# Nanobody variants against N-acetylmuramoyl-L-alanine amidase

The target is N-acetylmuramoyl-L-alanine amidase from Bacteroidales.

Target sequence: MRTITLIIIHCSATPEGKSLSAEACRQDHILHRGFRDIGYHFYITRDGEIHRGRALEKIGAHCRNHNTHSIGVCYEGGLDANGKPKDTRTLEQKGALLALLRELKRQYPKALVVGHRDLNPMKGCPCFDAVKEYSQVISYQK

Starting nanobody, numbered sequentially along the chain: QVQLVESGGGLVQVGGSLRLSCVVSGSTISNKAIGWYRQAPGKRREMVADILSESFPIYAGSVKGRFTISRDNAKKTSYLQMNNVKPEDTGVYYCRLELSGTYWGQGTQVTVSS

The predicted pose of the binder on its target:
Amino acid sequence: MRTITLIIIHCSATPEGKSLSAEACRQDHILHRGFRDIGYHFYITRDGEIHRGRALEKIGAHCRNHNTHSIGVCYEGGLDANGKPKDTRTLEQKGALLALLRELKRQYPKALVVGHRDLNPMKGCPCFDAVKEYSQVISYQK
Amino acid sequence: QVQLVESGGGLVQVGGSLRLSCVVSGSTISNKAIGWYRQAPGKRREMVADILSESFPIYAGSVKGRFTISRDNAKKTSYLQMNNVKPEDTGVYYCRLELSGTYWGQGTQVTVSS
Repeated sequence: MRTITLIIIHCSATPEGKSLSAEACRQDHILHRGFRDIGYHFYITRDGEIHRGRALEKIGAHCRNHNTHSIGVCYEGGLDANGKPKDTRTLEQKGALLALLRELKRQYPKALVVGHRDLNPMKGCPCFDAVKEYSQVISYQK
Repeated sequence: QVQLVESGGGLVQVGGSLRLSCVVSGSTISNKAIGWYRQAPGKRREMVADILSESFPIYAGSVKGRFTISRDNAKKTSYLQMNNVKPEDTGVYYCRLELSGTYWGQGTQVTVSS
């Protein structure tokens, strides 16, 4: 099993009013990025549905220099209708993200939750401050 | 050697129910992701339901509210309870276990007839 030190949050960079299904994301990664599969381990559509991407033991393709030791979690969205960065997470996506991250932190208690932009400052992704929002996940276990 | 064996498939009427079982030998399933995928003719194998680690079921939207995944670690078994089945649920159902690699069963056929 891979040693996981990071859980990295991404957005799909999909404008409001547009959709990108998990299968469409997978096809884009295979056909236009040359990946063998969707690059993320989890993809969360606007309705809050969690889709499995790559198996957790597989190295992802979502964050240069950090793929080998991380899990990639992507939500559908991240741009307003005009293509500008925006926290577009629906209520359902916020709930699904938090629930999934709590489960992943239970499995990988030493892993840090960060946004893609926290590791690549040229990125706006995931278009909200994931470090600040999820800083308390590991300190609350029921 | 790890082996996954699915059972419980068969013919079912629209609106009916089936329960699939996946028995794992050669490994524990405790703290491991175990789940169910399906493949219809001419389509790609897709996730139906998955339990991450010990508890945290996730479902494809097309089955949410109708299917329930569960696990029994003592019996090394995962179950998929399929209720209110629809024609689009027809396909071969595969059990998947995630250890240091991904393991698949040979599949069990589910056919929904009207």

All structures and binding outcomes described here are computed rather than measured.

## E98L/G101N

E98L/G101N sharply decreases predicted affinity, and the starting design remains the running best. Binder Glu98, in CDR3, forms a salt bridge with target Arg52, lies against Ala55 and hydrogen-bonds to the Leu56 backbone, whereas binder Gly101 has no stable contact. The variant cannot be placed reliably on the target. Leucine can make neither polar interaction, which is the likelier cause, although Asn101 may contribute.

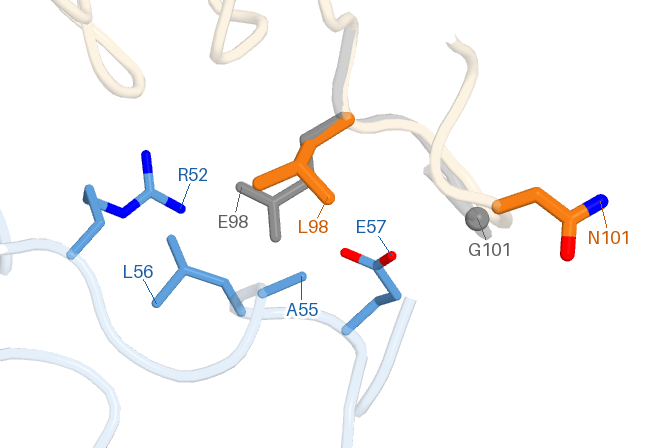
E98L/G101N overlaid on the earlier pose, with old side chains gray, new ones orange, and target Arg52, Ala55, Leu56 and Glu57 blue. Throughout, dashed lines are the polar contacts of just the one model drawn; the discussion ignores those that don't recur across predictions.

## F56I/I58R/Y59F

The CDR2 variant F56I/I58R/Y59F is far inferior by the score. In the running best, Phe56 rests on a largely nonpolar patch of target Ile50, Ala99, Leu100 and Glu103. Binder Ile58 meets target Ile50 and Arg52, and binder Tyr59 grazes target Glu49. No dependable binding mode emerges after the changes. Removing the Phe56 ring and putting a positive charge near target Arg52 could both be costly.

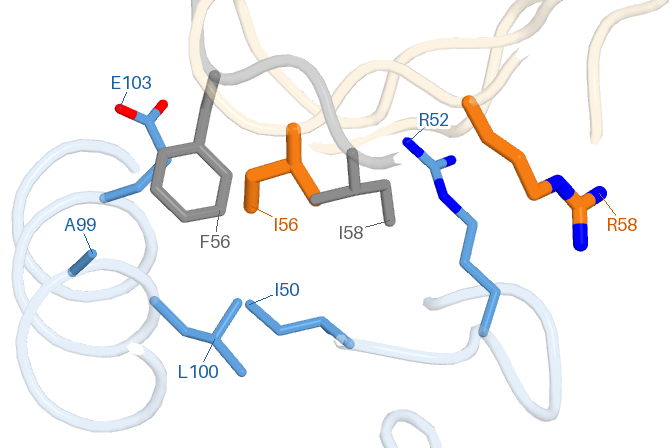
F56I and I58R with target Ile50, Arg52, Ala99, Leu100 and Glu103.

## S55R/F56L

With S55R/F56L, predicted affinity decreases. Binder Leu56 retains only Ala99 of the target patch, and Arg55 finds no steady partner where serine brushed target Glu103. Elsewhere, binder Asn31 gains a hydrogen bond to target Arg106, while binder Ser53 stops packing against target Gln107. Poorer coverage of the patch by the smaller leucine is a plausible cause.

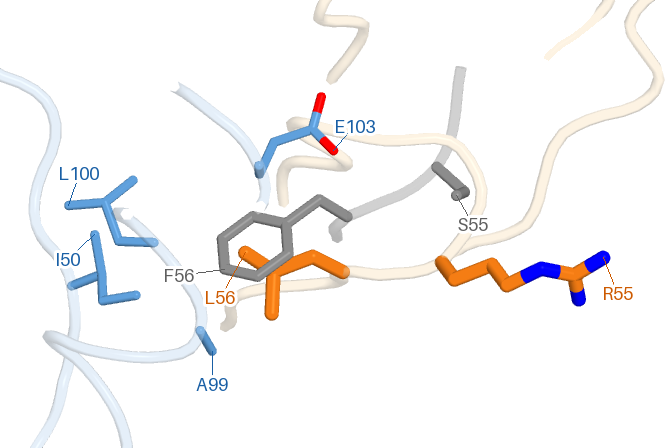
S55R/F56L beside target Ile50, Ala99, Leu100 and Glu103.

## S53M/Y59F

S53M/Y59F brings a large decrease in predicted affinity. Binder Ser53 originally hydrogen-bonds to Arg106 and sits against Gln107 on a target helix, while binder Tyr59 is only marginally involved. The variant's position on the target is uncertain. Methionine may be too bulky beside the helix, but its effect cannot be separated from the loss of the tyrosine hydroxyl.

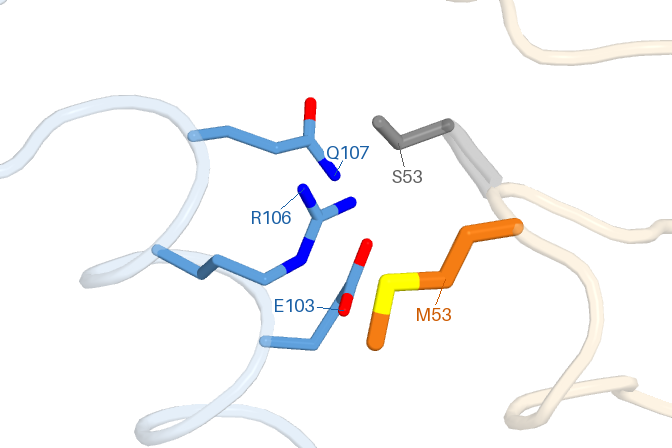
S53M superimposed on the earlier pose, near target Glu103, Arg106 and Gln107.

## F56G

F56G alone is far inferior by the score. Glycine leaves no side chain to cover target Ile50, Ala99, Leu100 and Glu103, and no convincing complex is predicted. This single change shows that the design depends on Phe56, probably because its ring buries nonpolar surface. Added loop flexibility may compound the loss.

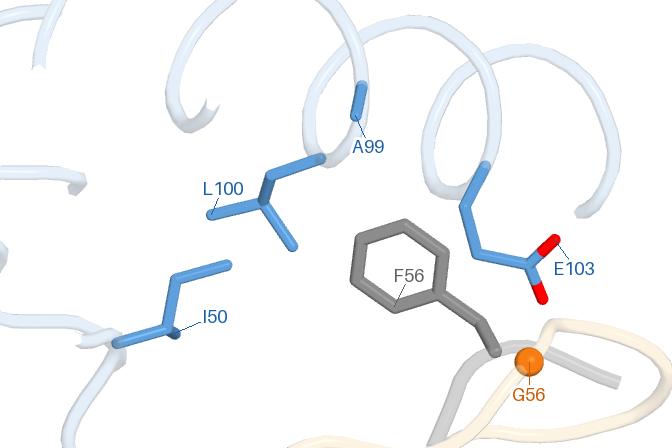
F56G laid onto the earlier pose, with target Ile50, Ala99, Leu100 and Glu103.

## S53G

Predicted affinity increases with S53G, and this variant becomes the running best. The binder gives up its serine's hydrogen bond to target Arg106 and its packing against Gln107, leaving Gly53 only lightly in touch with those residues and Glu103. Lost contacts do not themselves explain a gain. Glycine may let CDR2 settle more easily against the helix, which would also fit the poor result with methionine.

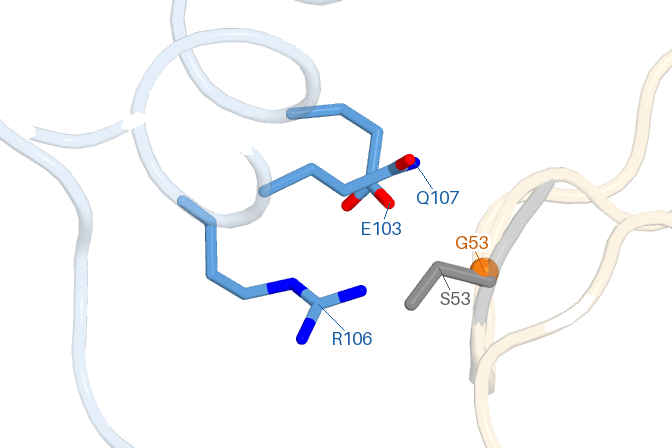
S53G next to target Glu103, Arg106 and Gln107.

## E54F/F56D

E54F/F56D is far inferior by the score to the running best, which now carries Gly53. Before the changes, binder Glu54 only skims target Arg106, while Phe56 covers the nonpolar patch. Afterwards there is no reliable placement. Burying a short, charged aspartate on that patch is probably unfavorable, and a phenylalanine at binder position 54 does not compensate.

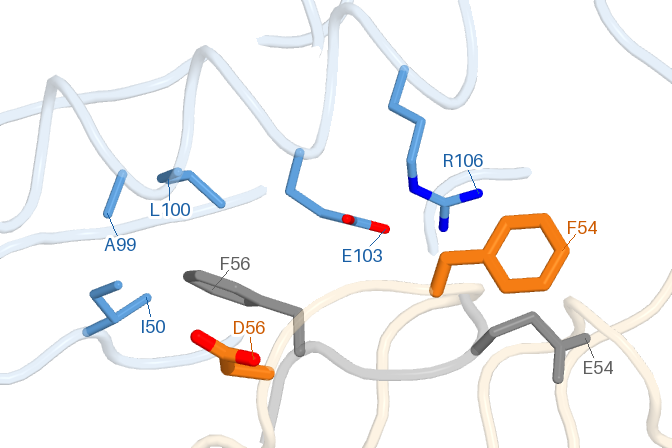
E54F/F56D overlaid on the earlier pose, with target Ile50, Ala99, Leu100, Glu103 and Arg106.

## G53S/F56L/P57R

Predicted affinity decreases greatly with G53S/F56L/P57R. The restored binder Ser53 touches and hydrogen-bonds to target Glu103. Binder Leu56 keeps target Ala99 and Glu103 but loses Ile50 and Leu100, and binder Arg57, like the proline before it, has no lasting contact. Binder Glu98 also shifts its packing from target Ala55 to Leu56. Undoing the favorable glycine and thinning the contact with the patch probably both matter, and losing the proline may also affect the loop.

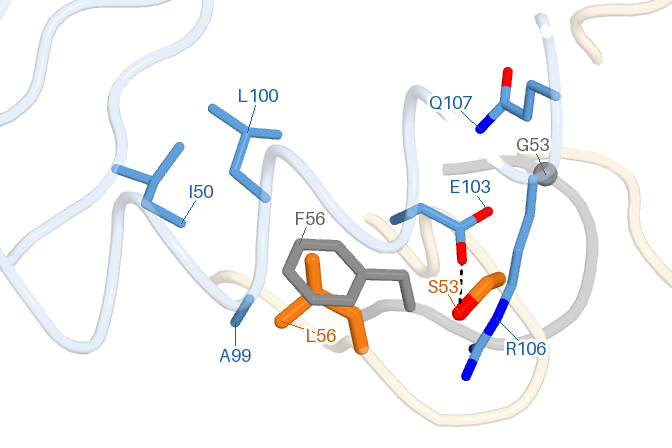
G53S and F56L among target Ile50, Ala99, Leu100, Glu103, Arg106 and Gln107.

## P57L/L99E/G101S

P57L/L99E/G101S is far superior by the score, and all three changes are carried forward. Binder position 57 still makes no consistent contact. Binder Glu99 grazes target Glu57, as leucine did, and now Met1 too, while binder Ser101 gains a light touch on target Glu57. These marginal contacts do not account for so large a gain. An effect on loop conformation is possible, but no single change can be credited.

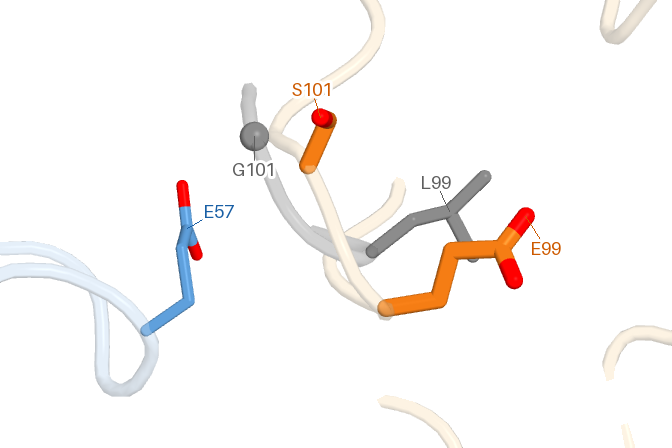
L99E and G101S near target Glu57.

## E98Y

E98Y causes a steep decrease in predicted affinity. Binder Tyr98 lies against target Arg52 and Ala55, but the salt bridge to Arg52 and the hydrogen bond to the Leu56 backbone are gone. Like-charge pairings also disappear, between binder Glu98 and target Glu57 and between binder Arg96 and target Arg52. Because the change stands alone, it suggests that the carboxylate's interactions outweigh both aromatic packing and relief from repulsion.

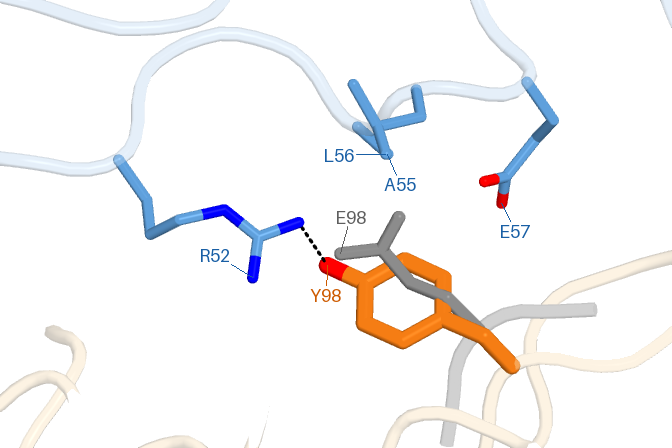
E98Y with target Arg52, Ala55, Leu56 and Glu57.

## F56L/S100V

By the score, F56L/S100V is far inferior. Binder Leu56 reaches target Ala99 and Leu100 but not Ile50 or Glu103, and binder Val100 brushes target Met1 and Glu57 just as serine did. Binder Glu54 gains a backbone hydrogen bond to target Glu103 and a salt bridge with Arg106, and binder Glu98 adds contact with target Leu56. These additions apparently cannot replace the aromatic ring.

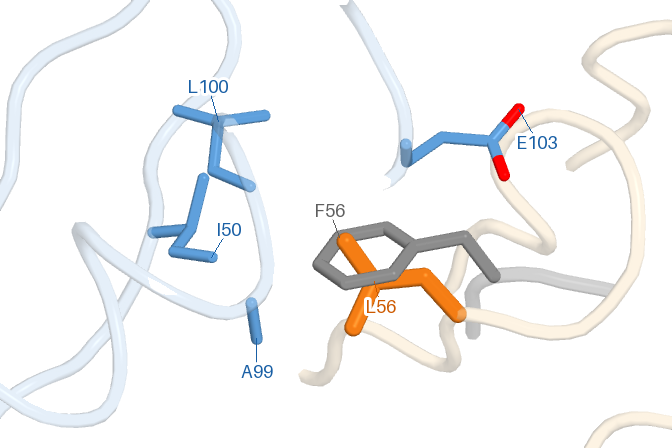
F56L facing target Ile50, Ala99, Leu100 and Glu103.

## S100G/T102F

S100G/T102F increases predicted affinity and becomes the running best. Binder Thr102 hydrogen-bonds to target Glu57 through both backbone and side chain, whereas Phe102 lies against target Arg54 and Ala55. Binder Gly100 stays peripheral, and neighboring Ser101 gains a hydrogen bond to target Lys58. In the binder framework, Arg44 shifts its packing from target Arg26 to Glu23, and Met47 leaves target Arg52. Binder Glu98 is also no longer close to the like charge of target Glu57. CDR3 appears to fit this target loop better, though either change could be responsible.

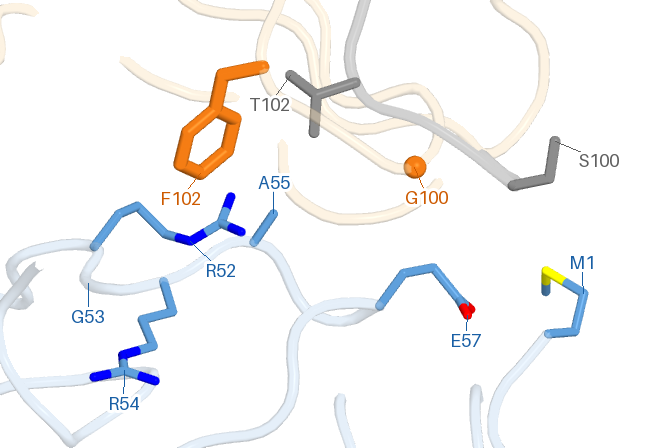
S100G/T102F beside target Met1, Arg52, Gly53, Arg54, Ala55 and Glu57.

## E98F/F102D

The variant E98F/F102D is far inferior by the score. It removes both the binder carboxylate that engages target Arg52 and the Leu56 backbone, and the ring that rests on target Arg54 and Ala55. No well-defined complex results. The outcome agrees with the earlier Glu98 replacements, although Asp102 may add to the penalty.

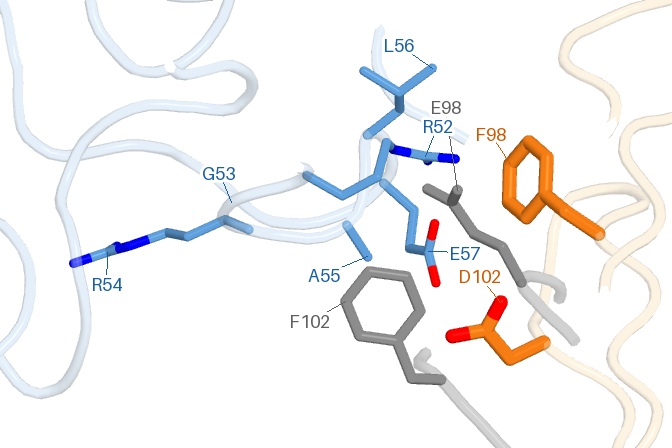
E98F/F102D with the target stretch from Arg52 to Glu57.

## F56M/Y59H/G100K

A decrease in predicted affinity follows F56M/Y59H/G100K. Binder Met56 preserves contact with target Ala99, Leu100 and Glu103 but misses Ile50. Binder His59 and Lys100 remain as marginal as their predecessors, and Ser101 loses its hydrogen bond to target Lys58. Flexible methionine seems only a partial substitute for the flat ring, though the lost hydrogen bond may also count.

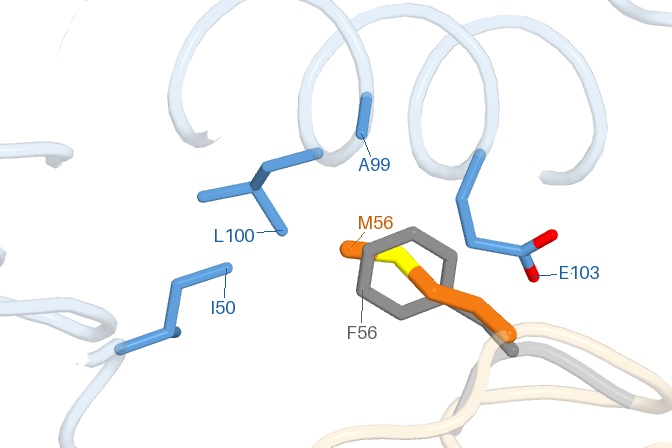
F56M against target Ile50, Ala99, Leu100 and Glu103.

## F56W/F102L

F56W/F102L decreases predicted affinity by a wide margin. Binder Trp56 contacts target Ile50 and Ala99 but no longer Leu100 or Glu103. Binder Leu102 keeps target Ala55 and loses Arg54, and the bond from binder Ser101 to target Lys58 again disappears. Tryptophan may be too large to seat well and leucine too small to span its site, but their effects are not separated.

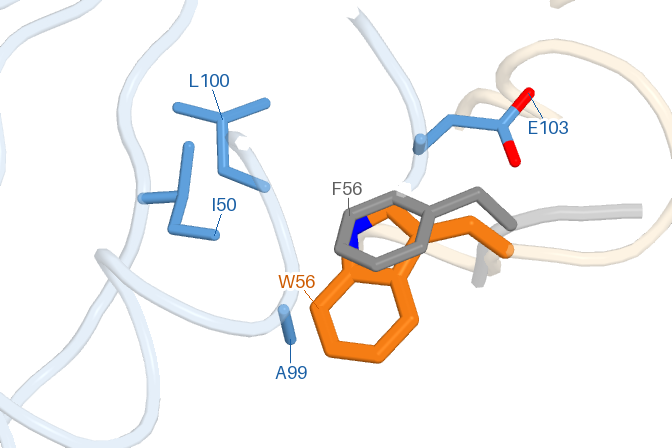
F56W alongside target Ile50, Ala99, Leu100 and Glu103.

## S53G/P57L/L99E/S100G/G101S/T102F

The overall best design carries S53G/P57L/L99E/S100G/G101S/T102F. It is far superior by the score to the starting nanobody, and its interface is predicted with confidence.

Final sequence: QVQLVESGGGLVQVGGSLRLSCVVSGSTISNKAIGWYRQAPGKRREMVADILGESFLIYAGSVKGRFTISRDNAKKTSYLQMNNVKPEDTGVYYCRLEEGSFYWGQGTQVTVSS

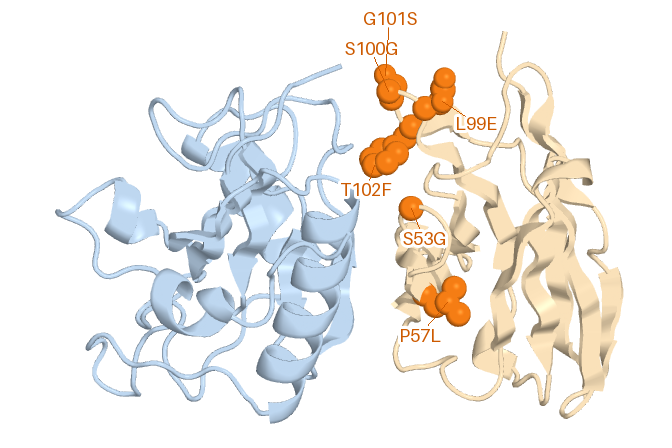
The whole final complex, with the target pale blue, the binder pale orange and side chains that differ from the start as orange spheres.

The predictions favor a binder anchored by Phe56 and Glu98. Phenylalanine spans target Ile50, Ala99, Leu100 and Glu103, while glutamate pairs with target Arg52 and accepts a hydrogen bond from the Leu56 backbone. Nonpolar Ile58 supports these anchors against target Ile50. Other modelled contacts involve binder positions that were never varied: salt bridges from Asp50 to target Arg52 and from Arg44 to target Glu23, packing of Leu52 against target Phe42 and Glu103, and a backbone hydrogen bond from Gly61 to target Glu49.

Around this core, the predictions favor glycine at binder position 53, beside the target helix, and Gly100 together with Phe102, whose ring lies on target Arg54 and Ala55. Binder Leu57, Glu99 and Ser101 are favored as a group, with the serine ultimately hydrogen-bonding to target Lys58.

They disfavor hydrophobic or aromatic replacements for binder Glu98, and probably bulk at position 53 or a positive charge at position 58. Every variant replacing Phe56, whether with a smaller, more flexible, charged or larger residue, has lower predicted affinity, even when new polar contacts form nearby.